Target, a DUF2262 domain-containing protein from Bacteroidota: MKKELANPPSNERDRELWMQHGAGYIIFENIRKYAIDRLPAEIDENLREAHLKTIDNTIYGMMMQMDGIFDPLENENYHLALQTTIVLYEDGEVIEELNTLDGDGMCMGFHGWMENDFGNDEIVNH

Starting nanobody, numbered sequentially along the chain: QVQLQESGGGLVQAGGSLRLSCAASGSDFEEYIMGWYRQAPGKQREFVAISYKSFRKYAGSVKGRFTISRDNAKNTVYLQMNSLEPEDTAVYYCNVFYDLKSYWGQGTQVTVSA

Predicted starting complex, target first:
Amino acid sequence: MKKELANPPSNERDRELWMQHGAGYIIFENIRKYAIDRLPAEIDENLREAHLKTIDNTIYGMMMQMDGIFDPLENENYHLALQTTIVLYEDGEVIEELNTLDGDGMCMGFHGWMENDFGNDEIVNH
Amino acid sequence: QVQLQESGGGLVQAGGSLRLSCAASGSDFEEYIMGWYRQAPGKQREFVAISYKSFRKYAGSVKGRFTISRDNAKNTVYLQMNSLEPEDTAVYYCNVFYDLKSYWGQGTQVTVSA
């Protein structure tokens, strides 16, 4: 079934939280789901749990990177950074941007997303 | 399993200060990602501050007023809250993320009167 984005909340702070939960939804529905779908259908329960833990540790490490937790990759003169921005478009135009370094924490959001909690405002219509 | 014990909440006048404490059980405290959230009546639970080793991050609404710190010897994280405003009134929750699991304290009430 195709997923359709719900309309953004009108309140600015609620919309900021909604965008961060929306980023979590995208990651879980695409990246996490893809990884889980690669597991063999007839897999031992213990091995499946080990693979799920590996998948989720990998995604969590990505969340830590997006939050800026890891030490920078740098020398005396140069700094290489990987940055992530959540972008909201209205009719093809950018109307809001949120750099994950400036948000509430992708790591903190991860806890809820693992329990299918994407905040108070719906991400998708059903 | 990580168990959390919060303390330090209370009633304070605007402009005042409070210090919250959260003691965590376990032998791997240095690897805990620890933070503070708050929830006011009728609002969503919101991020306040997070610490992991030397890393610290704050919500925009509390930057410059609140400071999170850790004491590894006591397995404790602190939230120093200065220049308190009535909008800071909420239940404050300590949180630990460790080994892909999240642990929450019971919460401590902070009330800031005008």

All structures and binding changes described here were computed, not measured.

The first design carried Ser102Leu in CDR3, where the serine rested against target His111. In this binder, the edit did not alter predicted binding. Leucine added contact with target Met108 and binder Gln44 gained a hydrogen bond, but binder Glu46 lost its salt bridge to target Arg13, so the changes may have cancelled. The starting sequence remained the current lead.

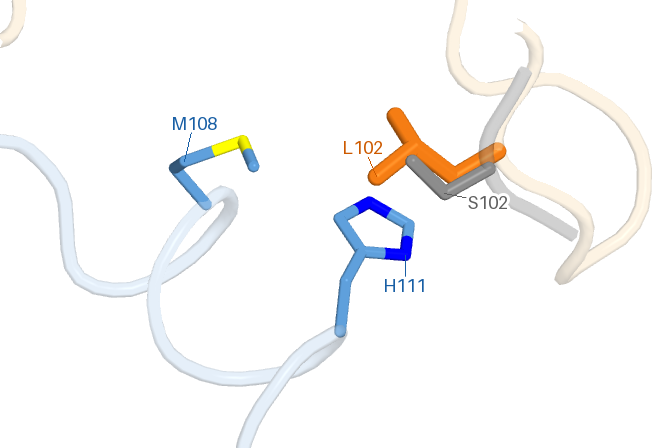
Ser102Leu beside target Met108 and His111, with the old side chain gray, the new one orange and target residues blue. Each close-up shows one of several predicted models, with close polar atoms joined by dashes; the discussion ignores those that don't recur across predictions.

Tyr52Phe changed a CDR2 tyrosine that lay against target Met64 and Ile69. The modeled complex suggested no change in binding, and the edit was not kept. Phenylalanine touched only Ile69, so the hydroxyl and the Met64 contact apparently mattered little here.

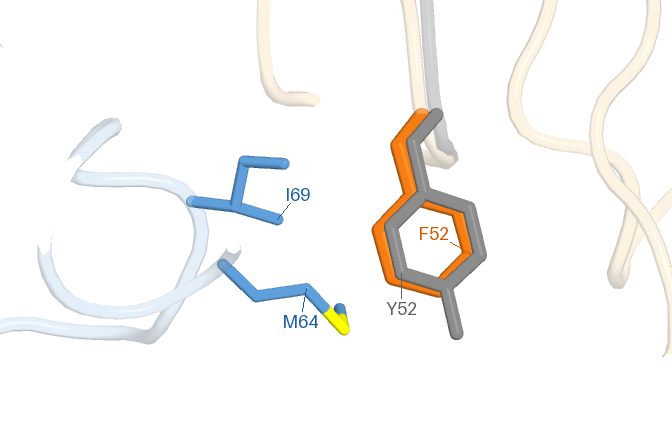
Tyr52Phe with target Met64 and Ile69.

Lys57His, also in CDR2, replaced a lysine hydrogen-bonded to the backbone of target Gly103. This binder was predicted to underperform the current lead. Histidine preserved that bond and touched target Asp102, but a shorter, mostly neutral ring may suit this acidic loop less well than a flexible, positive lysine.

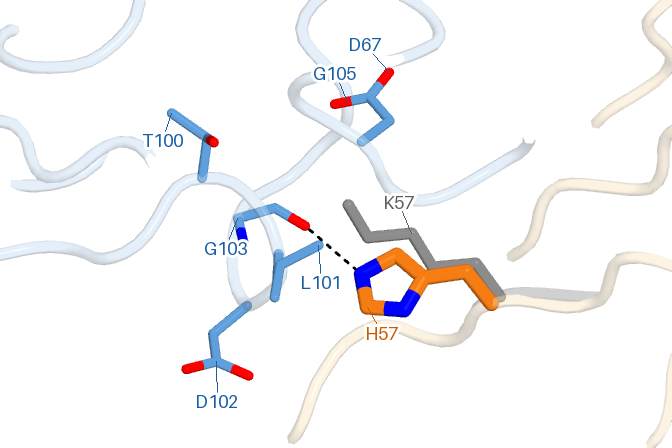
Lys57His with target Asp67, Asp102 and Gly103.

Phe55Trp enlarged a CDR2 ring that sat on target Gly68 and Ile69. Predicted affinity stayed flat, leaving the current lead in place. Tryptophan additionally reached target Asp67 and hydrogen-bonded to the Gly68 backbone, so the extra contacts brought no evident benefit.

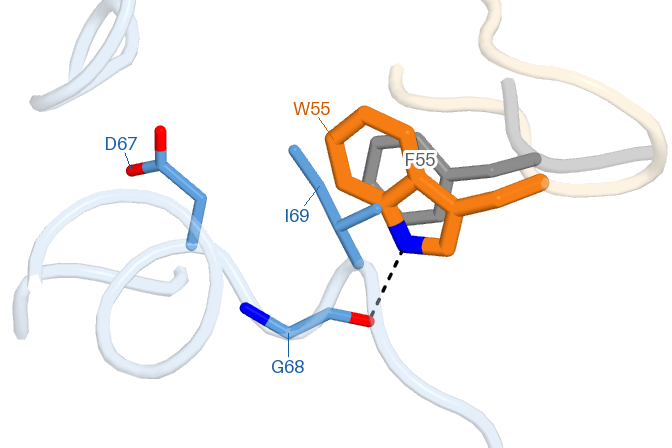
Phe55Trp with target Asp67, Gly68 and Ile69.

Ser102Lys revisited the serine next to target His111. In this variant, computed recognition of the target was intact but no better, and the edit was dropped. Lysine still touched only His111, while binder Lys57 switched its backbone bond from target Gly103 to Asp67.

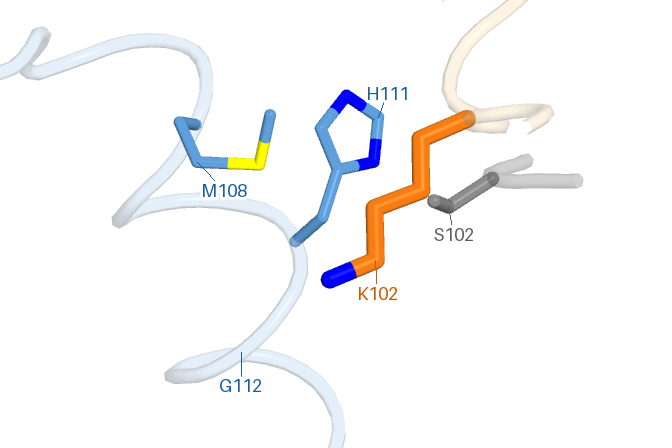
Ser102Lys with target Met108, His111 and Gly112.

The next design combined Ile33Leu in CDR1, where isoleucine touched target Tyr60, with Phe55Val, at the ring over target Gly68 and Ile69. Together they boosted predicted binding, and this design became the current lead.

Leu33 extended its contacts to target Ile69 and Cys107, while Val55 met Ile69 and Asp71. Binder Ser54 gained a hydrogen bond to Asp71, and binder Lys57 again moved to the Asp67 backbone. CDR2 may have settled more snugly against the target loop, though neither edit can be credited alone.

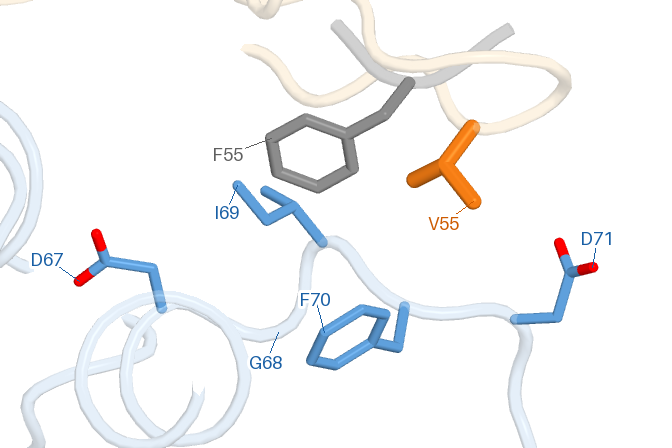
Phe55Val with the target loop around Ile69 and Asp71.

Phe97Gln replaced a CDR3 ring that contacted target Tyr60 and His111. The modeled complex suggested much tighter binding, making this the current lead. Glutamine hydrogen-bonded to both residues and also lay against target Cys107 and Met108. A slender, flexible side chain probably fitted this spot better than a rigid ring. The gain came even though binder Leu33 lost its Tyr60 contact and binder Glu46 its salt bridge.

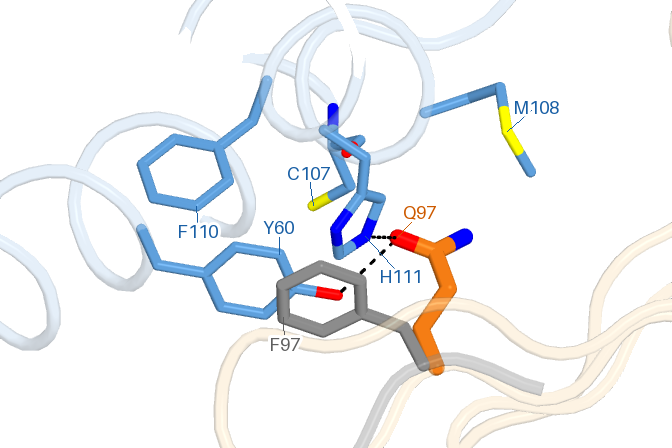
Phe97Gln with target Tyr60, Cys107, Met108 and His111.

Leu100Tyr changed a CDR3 leucine nestled among target Lys53, Asp56, Asn57, Tyr60 and Phe110. The binder was predicted to fall far short of the current lead. Tyrosine retained all those neighbors and added a backbone hydrogen bond to target His111, so the contacts alone did not explain the loss. The ring may have been too bulky for the space.

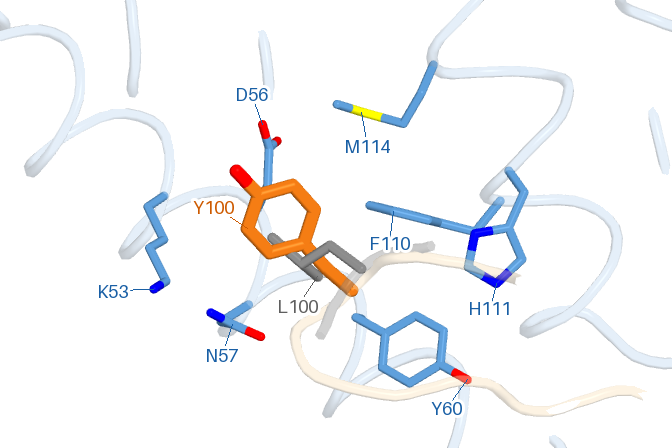
Leu100Tyr with target Lys53, Asp56, Asn57, Tyr60 and Phe110.

Lys57Tyr replaced the lysine that by then hydrogen-bonded to the backbones of target Asp67 and Leu101. Predicted affinity went down, and lysine stayed. Tyrosine held on to Leu101 but lost Asp67. As with histidine, a ring seemed a poor substitute for a flexible amine that can reach backbone carbonyls.

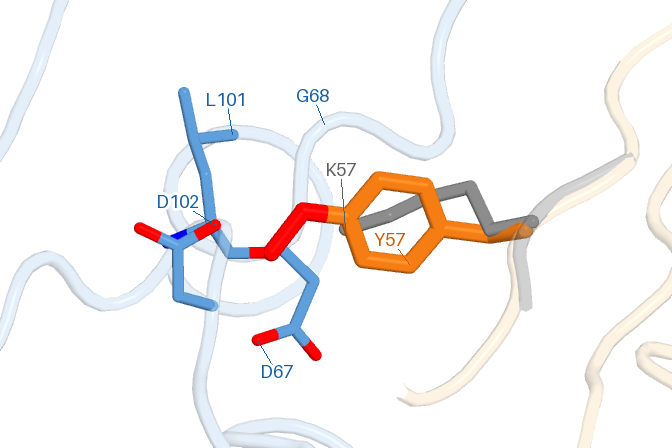
Lys57Tyr with target Asp67 and Leu101.

Gln97Met swapped out the glutamine bonded to target Tyr60 and His111. Modeled recognition of the target was about the same, so the current lead kept glutamine. Methionine made neither hydrogen bond but still pressed against target Cys107, Met108 and His111. This suggested that shape and reach mattered more here than polarity.

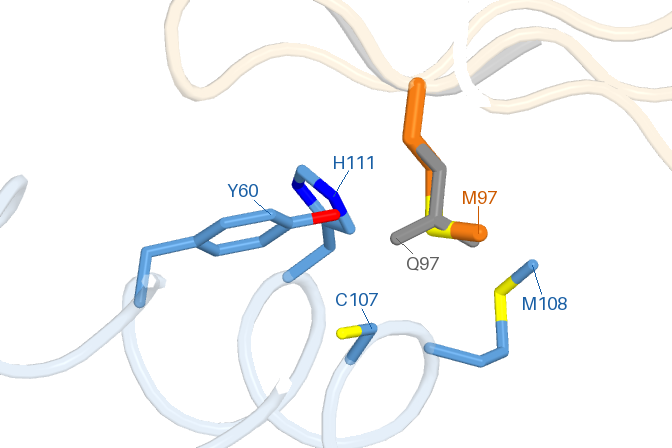
Gln97Met with target Tyr60, Cys107, Met108 and His111.

Ser54Tyr and Leu100Arg came together, changing the CDR2 serine bonded to target Asp71 and the leucine between target Lys53 and Phe110. The pair reduced predicted binding and was discarded. Tyr54 only grazed Asp71. Arg100 hydrogen-bonded to target Asn57 but lost Lys53 and Phe110, and binder Asp99 lost its salt bridge to Lys53. Charge repulsion between arginine and Lys53 was plausible, but either edit could have been responsible.

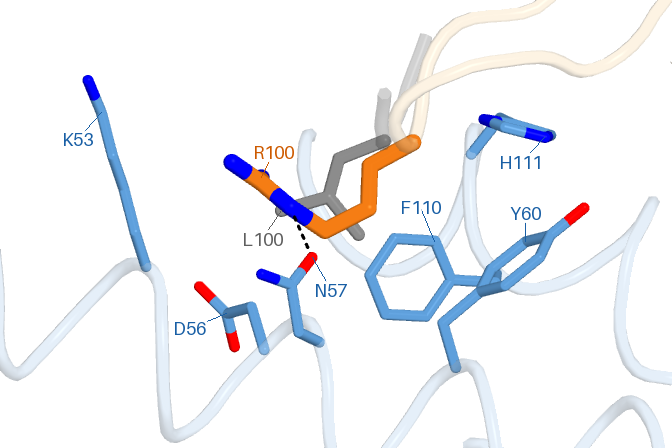
Leu100Arg with target Lys53, Asn57 and Phe110.

Asn95Ser and Leu100Ala shortened two CDR3 residues, the asparagine on target Met108 and the leucine reaching from target Lys53 to Phe110. The modeled complex suggested much looser binding than in the current lead. Ser95 hardly reached Met108, and Ala100 touched only target Tyr60. Emptying the leucine's space was the likelier cause, though the edits were not tested separately.

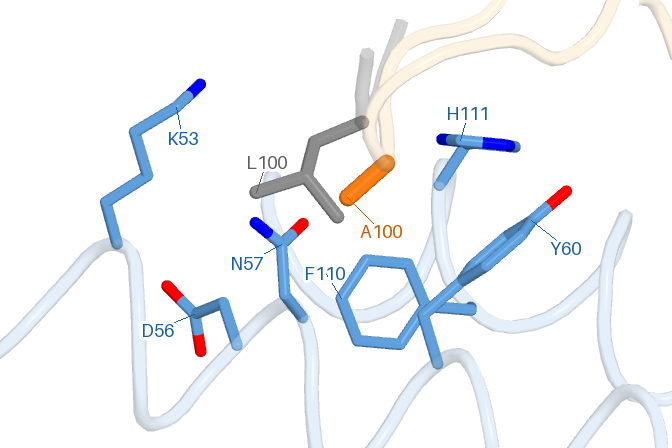
Leu100Ala with target Lys53, Tyr60 and Phe110.

Ser102Leu was then tried on the current lead, whose serine still touched target His111. The binder was predicted to outperform that lead and replaced it. Leucine again spanned target Met108 and His111, and framework Tyr37 of the binder gained a hydrogen bond to the target Asp104 backbone. The same edit had been neutral at the start, perhaps because its hydrophobic contact paid off only after nearby position 97 had changed, or because the binder's Glu46 salt bridge was no longer there to lose.

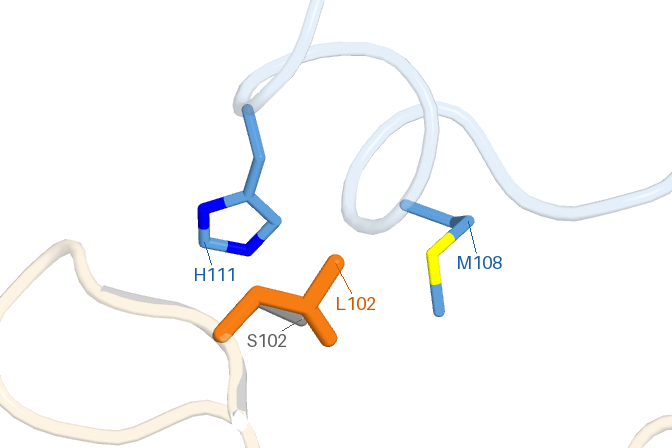
Ser102Leu with target Met108 and His111.

Tyr52Arg and Asp99Lys altered the tyrosine now lying on target Met64 and Phe70 and the CDR3 aspartate paired with target Lys53. Predicted affinity dropped sharply, and neither edit was kept. Neither new residue found a stable contact, the binder shifted on the target, and its framework lost contacts with target Arg13, Asp14 and Leu17. Placing positive charges by a hydrophobic patch and opposite a lysine could each have contributed.

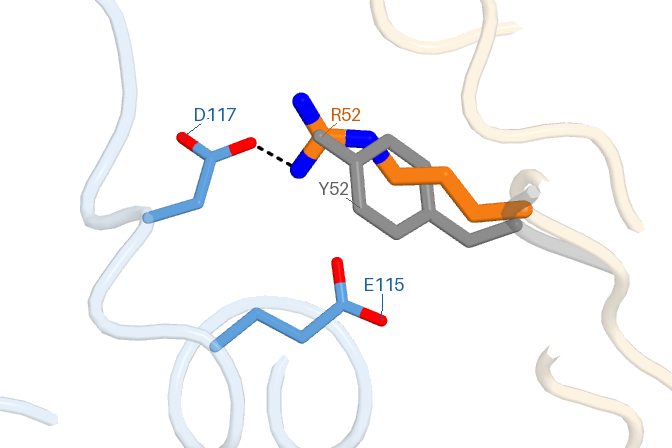
Tyr52Arg with target Glu115 and Asp117, the old binder superimposed on the new pose.

Leu100Trp returned to the leucine packed against target Tyr60, Phe110 and their neighbors. In this variant, computed recognition was far poorer, so leucine remained. Tryptophan formed hydrogen bonds to target Asn57 and, through the backbone, His111, but lost Tyr60 and Phe110. Binder Gln97 also stopped packing against Tyr60. As with tyrosine, a large ring probably did not fit.

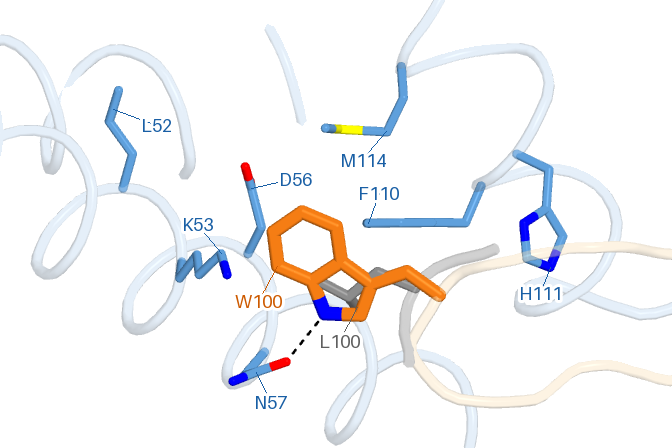
Leu100Trp with target Lys53, Asn57, Phe110 and His111.

Asp99Glu and Leu100Asp changed the salt-bridge partner of target Lys53 and the well-packed leucine beside it. In this binder, the edits greatly reduced predicted binding and were dropped. Glu99 only brushed Lys53, while Asp100 took over the salt bridge but made none of leucine's other contacts. Relocating a charge pair apparently could not make up for the lost packing.

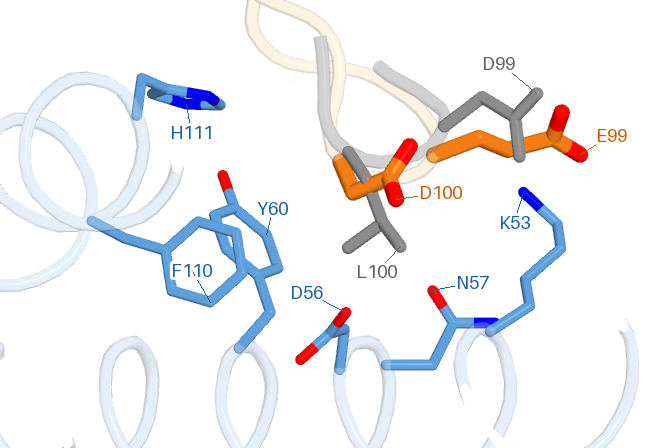
Asp99Glu and Leu100Asp with target Lys53, Tyr60 and Phe110.

Asn95Phe and Gln97Thr replaced an asparagine by then only skimming target Met108 and the glutamine contacting target Tyr60, Cys107, Met108 and His111. The modeled complex suggested looser binding than in the current lead. Phe95 settled against Met108. Thr97 kept the Tyr60 hydrogen bond and touched His111, but no longer reached Cys107 or Met108. Threonine may have been too short, although crowding by phenylalanine could not be excluded.

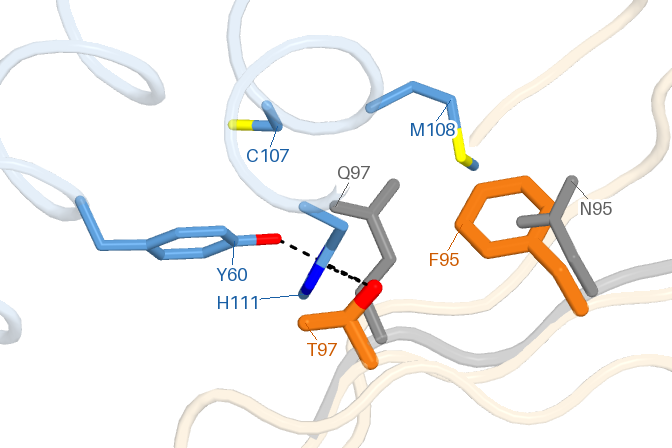
Asn95Phe and Gln97Thr with target Tyr60, Cys107, Met108 and His111.

The best design overall carried Ile33Leu, Phe55Val, Phe97Gln and Ser102Leu, and was predicted to bind far better than the start: QVQLQESGGGLVQAGGSLRLSCAASGSDFEEYLMGWYRQAPGKQREFVAISYKSVRKYAGSVKGRFTISRDNAKNTVYLQMNSLEPEDTAVYYCNVQYDLKLYWGQGTQVTVSA

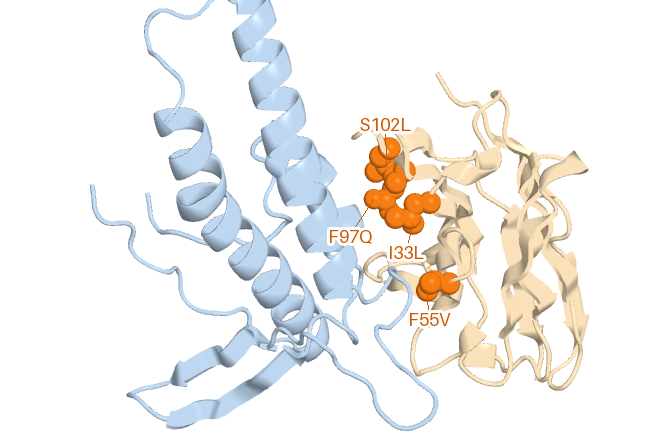
The final complex, with the target pale blue, the binder pale orange and the changed side chains as orange spheres.

Against this target, the predictions favored a close-fitting CDR3. Binder position 97 suited a slender side chain, glutamine or methionine, long enough to reach target Cys107, Met108 and His111. Position 100 did best with leucine against target Tyr60 and Phe110, flanked by binder Asp99 paired with target Lys53. Leucine at 102 helped cover target Met108 once the other edits were present.

Around target Ile69, the predictions favored binder Leu33 and Val55 as a pair, an aromatic residue at 52, and lysine at 57 for bonds to the target backbone. Binder Ser54 bonded to target Asp71, and framework residues 37, 44, 45 and 47 added further hydrogen bonds.

The clearest things to avoid were rings at 57 and large aromatics at 100. Designs with alanine or a charge at 100, or positive charges at 52 and 99, also fared poorly, though each contained two edits. Throughout, an extra hydrogen bond was a weaker guide to predicted binding than how well the side chain seemed to fit.